# Substitutions in a minibinder against the DnaJ J domain

The target was the J domain of the chaperone protein DnaJ from *Hyphomonas neptunium*.

Target sequence: DYYEVLGVERGVDEKALKSAYRKLAMKYHPDQNAGDTAAEDKFKEVGEAYAILSDPQKRAAYDRYG

Starting minibinder sequence: SARLAALAEAKMMVLELKAEAEDVLKRVPTDQMRRLVAEIESIEKIVFGGGESLKEIKELIARLQYLQGKVTYVDVKAEQAANQ

Structure prediction before any mutation:
Amino acid sequence: DYYEVLGVERGVDEKALKSAYRKLAMKYHPDQNAGDTAAEDKFKEVGEAYAILSDPQKRAAYDRYG
Amino acid sequence: SARLAALAEAKMMVLELKAEAEDVLKRVPTDQMRRLVAEIESIEKIVFGGGESLKEIKELIARLQYLQGKVTYVDVKAEQAANQ
């Protein structure tokens, strides 16, 4: 669930969504977590979730079809 | 088709990321940031050049998502330093 990945509720607005994304991107960034494969996987998950949820058309499709 | 939809997505993503990265580069003119912009431009050429399979396009989309995170990191670090 992309909302769970970003730690936000389904009704989150764009500003709060971006803030959550920025927080997690900093937390799991490779420079802060060198050699940590779990953090790298999380960084990729966070990026994927934000790519979908930050675009209104993709988000609407995700909410409808998963 | 799934390939054409993915290709359209990749094109939109790379153009949006390039614009964001160029803005960050103006504020953070480091070799690291120049290399990020160059990598984004390399992907742009591939995506607009055509000929990629669906699998290759999906890999480029994943790469763009990864690069988005790296650009965001530089932006946030610069913002934090300015607010110190």
């Amino acid at each position: 669930d992309y909302y769970e990945v970003l730690g936000v509720e389904r009704g989150v607005d764009e500003k709060a969504l971006k803030s959550a994304y920025r927080k997690l991107a900093m937390k799991y960034h490779p420079d802060q977590n060198a050699g940590d494969t779990a953090a790298e996987d999380k960084f990729k998950e966070v990026g994927e979730a934000y790519a979908i949820l930050s675009d209104p058309q993709k988000r609407a499709a995700y909410d409808r079809y998963g | 088709s799934a390939r054409l939809a993915a290709l359209a997505e990749a094109k939109m993503m790379v153009l949006e990321l390039k614009a964001e990265a160029e803005d960050v580069l103006k504020r953070v003119p480091t070799d690291q940031m120049r290399r990020l912009v160059a990598e984004i431009e390399s992907i742009e050429k591939i995506v607009f050049g055509g000929g990629e399979s669906l699998k290759e396009i999906k890999e480029l989309i994943a790469r763009l998502q990864y690069l988005q995170g790296k650009v965001t990191y530089v932006d946030v670090k610069a913002e934090q330093a300015a607010n110190q």

All structures and binding outcomes here were predicted by computation, and none was measured.

## 1. p.Gln68His

The p.Gln68His substitution was predicted to be strongly affinity-enhancing relative to the starting design. In the binder's third helix, Gln68 had rested against target Tyr21. Histidine kept that contact, added a hydrogen bond to it and also reached target Tyr50, suggesting that a polar ring suited these aromatic neighbours. This variant became the current lead.

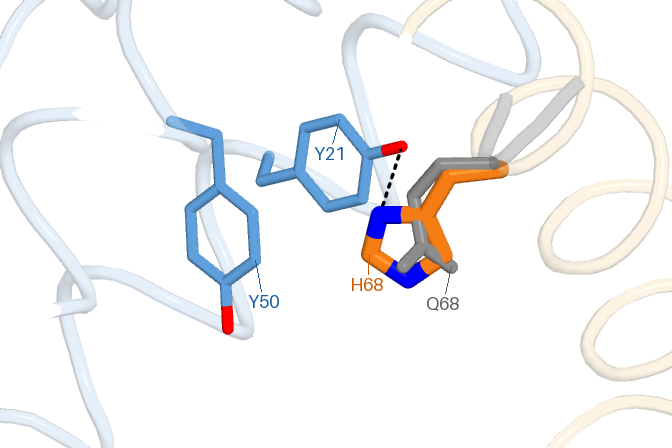
The p.Gln68His substitution beside target Tyr21 and Tyr50, with the old side chain gray, the new one orange and target residues blue. In every panel, a dashed line is a polar contact in that particular model; the text counts only contacts that most of the models share.

## 2. p.Glu9Asp

The p.Glu9Asp variant was predicted to bind more avidly than the current lead. In the binder's first helix, Glu9 had formed a salt bridge with target Lys58 and lain against it. Aspartate kept only the bridge. Its shorter side chain may have lost less freedom on pairing, although the contacts alone did not explain the gain. Asp9 was carried forward.

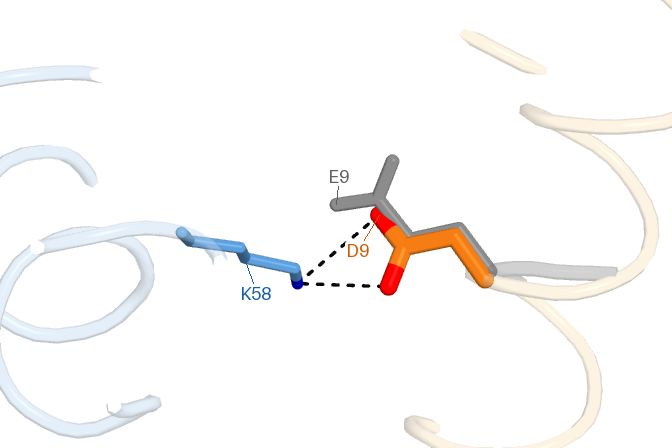
The p.Glu9Asp substitution beside target Lys58.

## 3. p.Gln80Asp

The p.Gln80Asp variant was expected to bind more weakly than the current lead. Gln80, late in the binder's third helix, had only grazed target Met26. Aspartate made no lasting contact, and binder Lys70 lost its contact with target Phe43. The added negative charge may have been unfavorable, and Gln80 stayed.

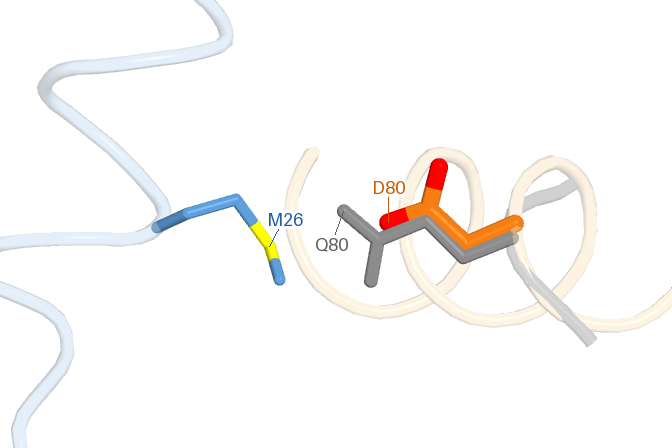
The p.Gln80Asp substitution with target Met26.

## 4. p.Lys70Ser

Modelling marked p.Lys70Ser as strongly affinity-enhancing. Lysine in the third helix had leaned on target Phe43, whereas serine hydrogen-bonded to target His29. Elsewhere, binder Gln32 gained a hydrogen bond to target Asp31, while binder Thr72 and Tyr73 reached target Ala25 and Asp31, respectively. The smaller side chain may have let the surfaces settle closer. Ser70 joined His68 and Asp9 in the current lead.

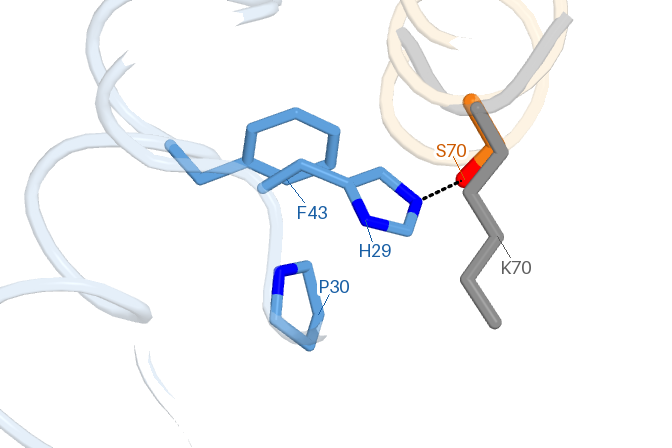
The p.Lys70Ser substitution among target His29, Pro30 and Phe43.

## 5. p.Val76Lys

The p.Val76Lys variant was predicted to bind far less avidly than the current lead. Valine in the third helix had nestled against target Arg22 and Met26. With lysine, the complex could not be modelled reliably, so its contacts were unknown. A long, positive side chain plausibly suited neither the nonpolar methionine nor the like-charged arginine. Val76 was retained.

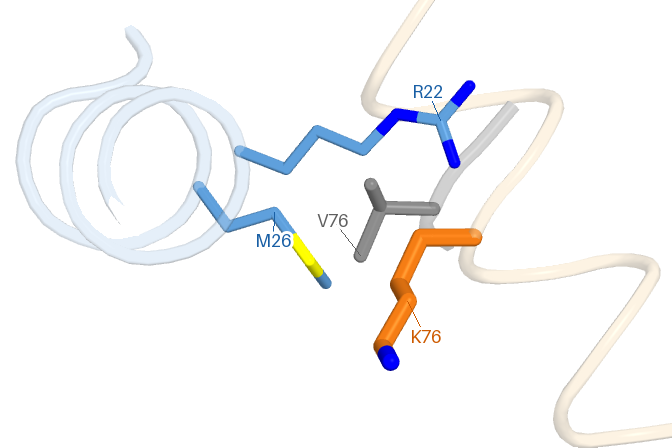
The p.Val76Lys site with target Arg22 and Met26.

## 6. p.Tyr73Gln

Much weaker binding was expected of p.Tyr73Gln than of the current lead. From the third helix, tyrosine had spanned target Met26, His29, Asp31 and Gln32, hydrogen-bonding to the last. Glutamine reached only Met26 and His29, suggesting that a slim, flexible amide could not cover the same surface. The variant was set aside.

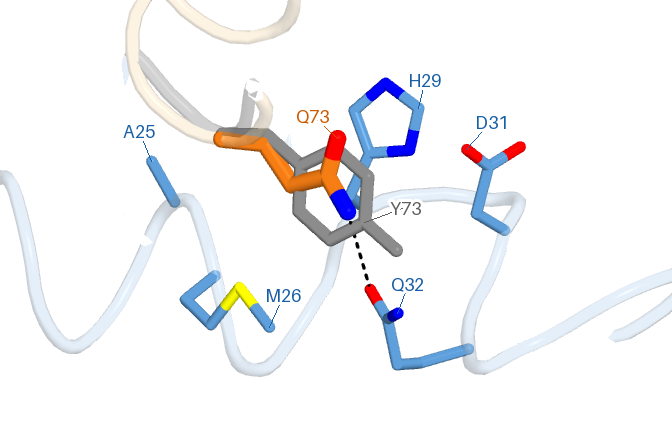
The p.Tyr73Gln substitution among target Ala25, Met26, His29, Asp31 and Gln32.

## 7. p.Gln80Val

The computed effect of p.Gln80Val was affinity-neutral. Valine, like aspartate, gave up the glancing contact with target Met26 and formed no stable replacement. That contact therefore seemed dispensable, and the earlier penalty more likely reflected aspartate's own chemistry. The current lead kept Gln80.

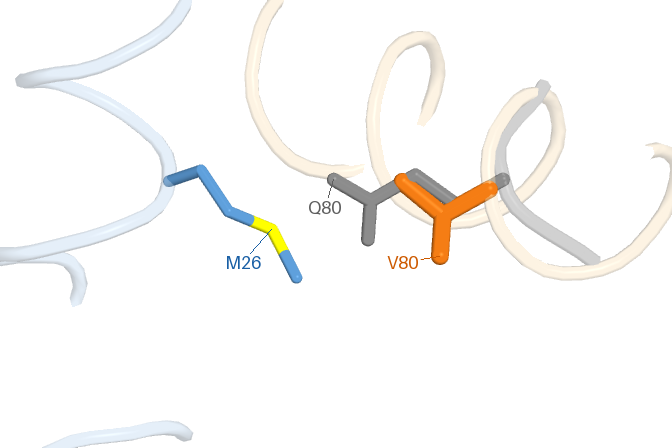
The p.Gln80Val substitution with target Met26.

## 8. p.Gln65Tyr

The p.Gln65Tyr variant was modelled as binding less avidly than the current lead. Both side chains lay against target Gly47, Glu48 and Ala51, but farther along the third helix, binder Lys77 lost touch with target Met26. The bulky ring may have shifted how the helix sat. The substitution was not kept.

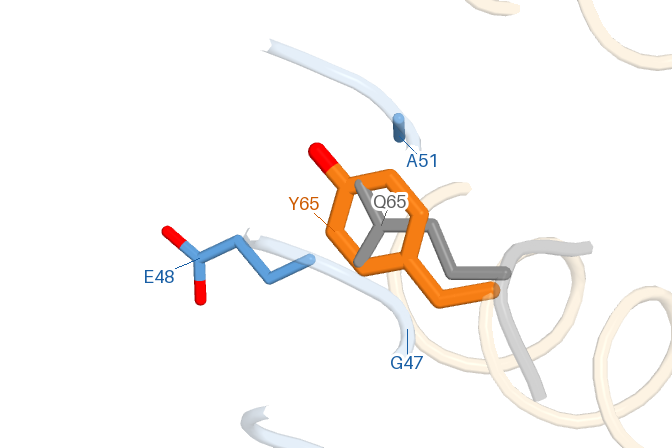
The p.Gln65Tyr substitution beside target Gly47, Glu48 and Ala51.

## 9. p.Tyr73Leu

The p.Tyr73Leu variant was expected to bind far more weakly than the current lead. Leucine still met target Met26, His29 and Gln32, but lost the Asp31 contact and the hydrogen bond to Gln32.

Other contacts rearranged. Binder Tyr66 traded target Lys44 for Pro30, binder Ser70 settled against target His29, and binder Lys77 hydrogen-bonded to target Gln32. Meanwhile, binder Gln32 lost its bond to target Asp31, and binder Gln65 left target Glu48. Hydrophobicity alone apparently could not replace the flat ring, and Tyr73 stayed.

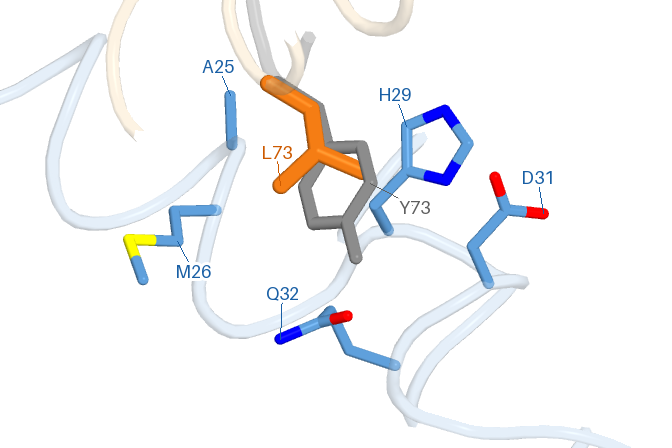
The p.Tyr73Leu substitution among target Ala25, Met26, His29, Asp31 and Gln32.

## 10. p.Tyr73His

The prediction for p.Tyr73His was strongly affinity-reducing. Histidine preserved the contacts with target Met26, His29 and Asp31, and even the hydrogen bond to target Gln32, but no longer fitted snugly against that glutamine. The bond seemed unable to compensate for a smaller, more polar ring. The variant was dropped.

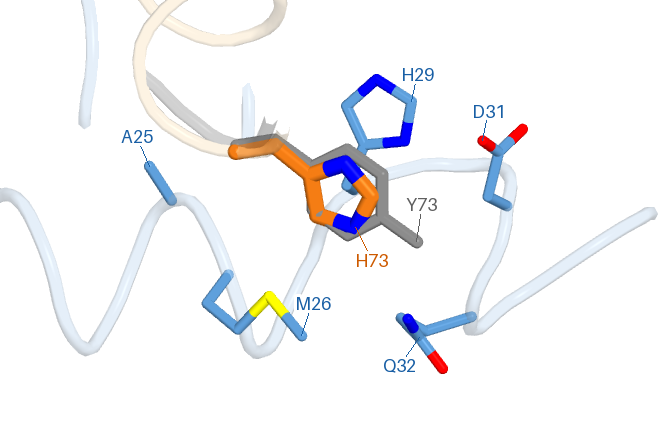
The p.Tyr73His substitution among target Ala25, Met26, His29, Asp31 and Gln32.

## 11. p.Tyr66Val

The p.Tyr66Val variant was predicted to bind about as well as the current lead. Tyrosine in the third helix had covered target Phe43 and Lys44, whereas valine touched only Phe43. A modest nonpolar contact with the phenylalanine thus appeared sufficient. The current lead retained Tyr66.

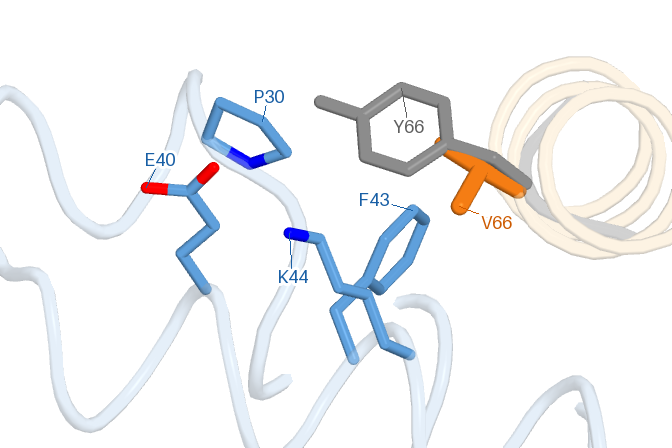
The p.Tyr66Val substitution among target Pro30, Glu40, Phe43 and Lys44.

## 12. p.Tyr66Lys

Weaker binding was expected of p.Tyr66Lys than of the current lead. Lysine did the opposite of valine, keeping target Lys44 and losing target Phe43. This suggested that Phe43 was the more valuable partner, though repulsion between the lysines may also have contributed. The substitution was not carried forward.

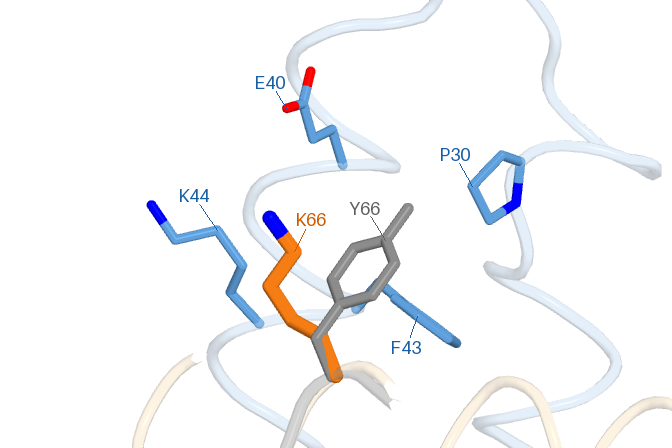
The p.Tyr66Lys substitution among target Pro30, Glu40, Phe43 and Lys44.

## 13. p.Gln65Asn

Modelling marked p.Gln65Asn as affinity-neutral. The shorter amide still touched target Gly47 but no longer reached Glu48 or Ala51. Alongside the tyrosine result, this implied that the position tolerated shortening better than added bulk. Gln65 remained in the current lead.

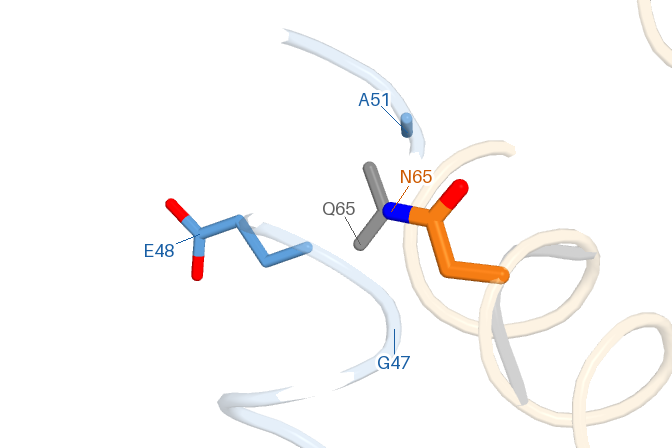
The p.Gln65Asn substitution beside target Gly47, Glu48 and Ala51.

## 14. p.Tyr73Phe

The p.Tyr73Phe variant was predicted to bind about as avidly as the current lead. Lacking the hydroxyl, phenylalanine lost the hydrogen bond but still covered target Met26, His29, Asp31 and Gln32. Glutamine, leucine and histidine had each left part of that patch uncovered, so the six-membered aromatic ring appeared to be what mattered. The current lead was unchanged.

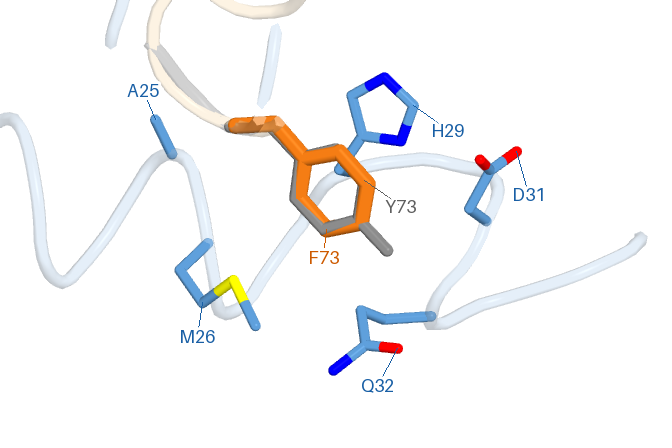
The p.Tyr73Phe substitution among target Ala25, Met26, His29, Asp31 and Gln32.

## 15. p.Asp75Leu

The p.Asp75Leu variant was expected to bind roughly as tightly as the current lead. Aspartate in the third helix had formed a salt bridge with target Arg22, which leucine merely brushed. Binder Glu79 also paired with that arginine in the current lead, perhaps making the lost bridge redundant. Asp75 stayed.

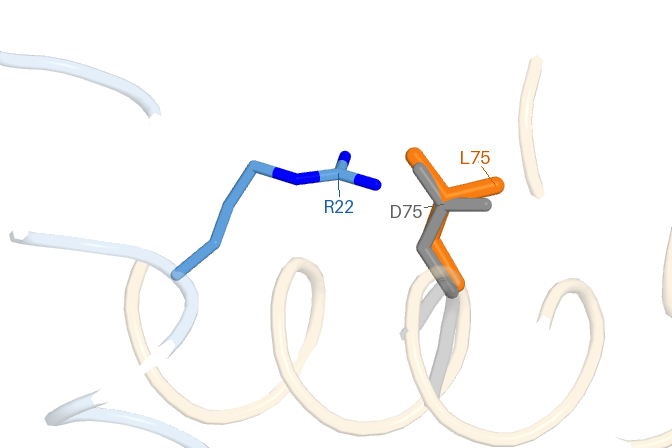
The p.Asp75Leu substitution beside target Arg22.

## 16. p.Tyr66Gly

The computed effect of p.Tyr66Gly was affinity-reducing. Tyrosine's contacts with target Phe43 and Lys44 dwindled to a faint touch on Phe43. This fitted the inference that the phenylalanine needed a nonpolar partner, although glycine may also have loosened the helix. The variant was set aside.

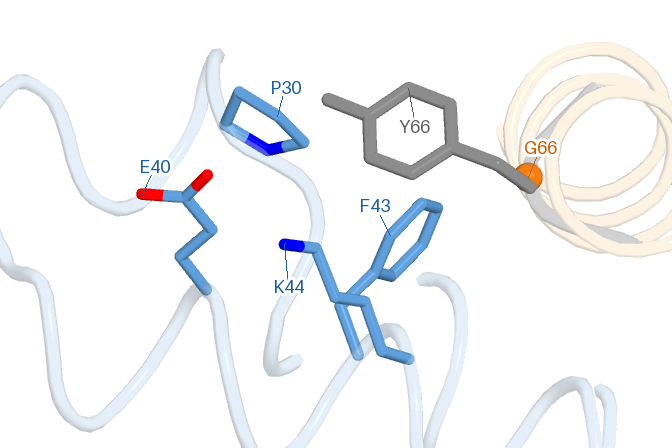
The p.Tyr66Gly substitution among target Pro30, Glu40, Phe43 and Lys44.

## The final design and what the predictions favored

The best design overall was variant 4, which combined p.Glu9Asp, p.Gln68His and p.Lys70Ser. It had a confidently modelled interface and was predicted to bind far more tightly than the starting design.

Final sequence: SARLAALADAKMMVLELKAEAEDVLKRVPTDQMRRLVAEIESIEKIVFGGGESLKEIKELIARLQYLHGSVTYVDVKAEQAANQ

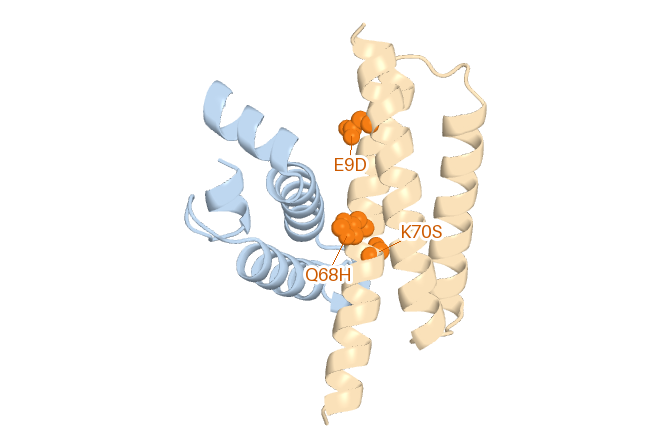
The final complex, with the target pale blue, the binder pale orange and the side chains that differ from the start as orange spheres.

The binder's third helix carried most of the interface. The predictions favored histidine at position 68 against target Tyr21 and Tyr50, although its hydrogen bond was absent from the final model. They also favored a small hydrogen-bonding serine at 70 beside target His29, tyrosine or phenylalanine at 73 across the patch from target Met26 to Gln32, and nonpolar valine at 76 against target Arg22 and Met26. At 66, either tyrosine or valine served to cover target Phe43. In the first helix, aspartate at 9 was preferred to glutamate opposite target Lys58.

The binder tolerated asparagine at 65, leucine at 75 and valine at 80, each with no predicted gain. The predictions argued against tyrosine at 65, lysine or glycine at 66 and aspartate at 80, and most strongly against lysine at 76 and glutamine, leucine or histidine at 73.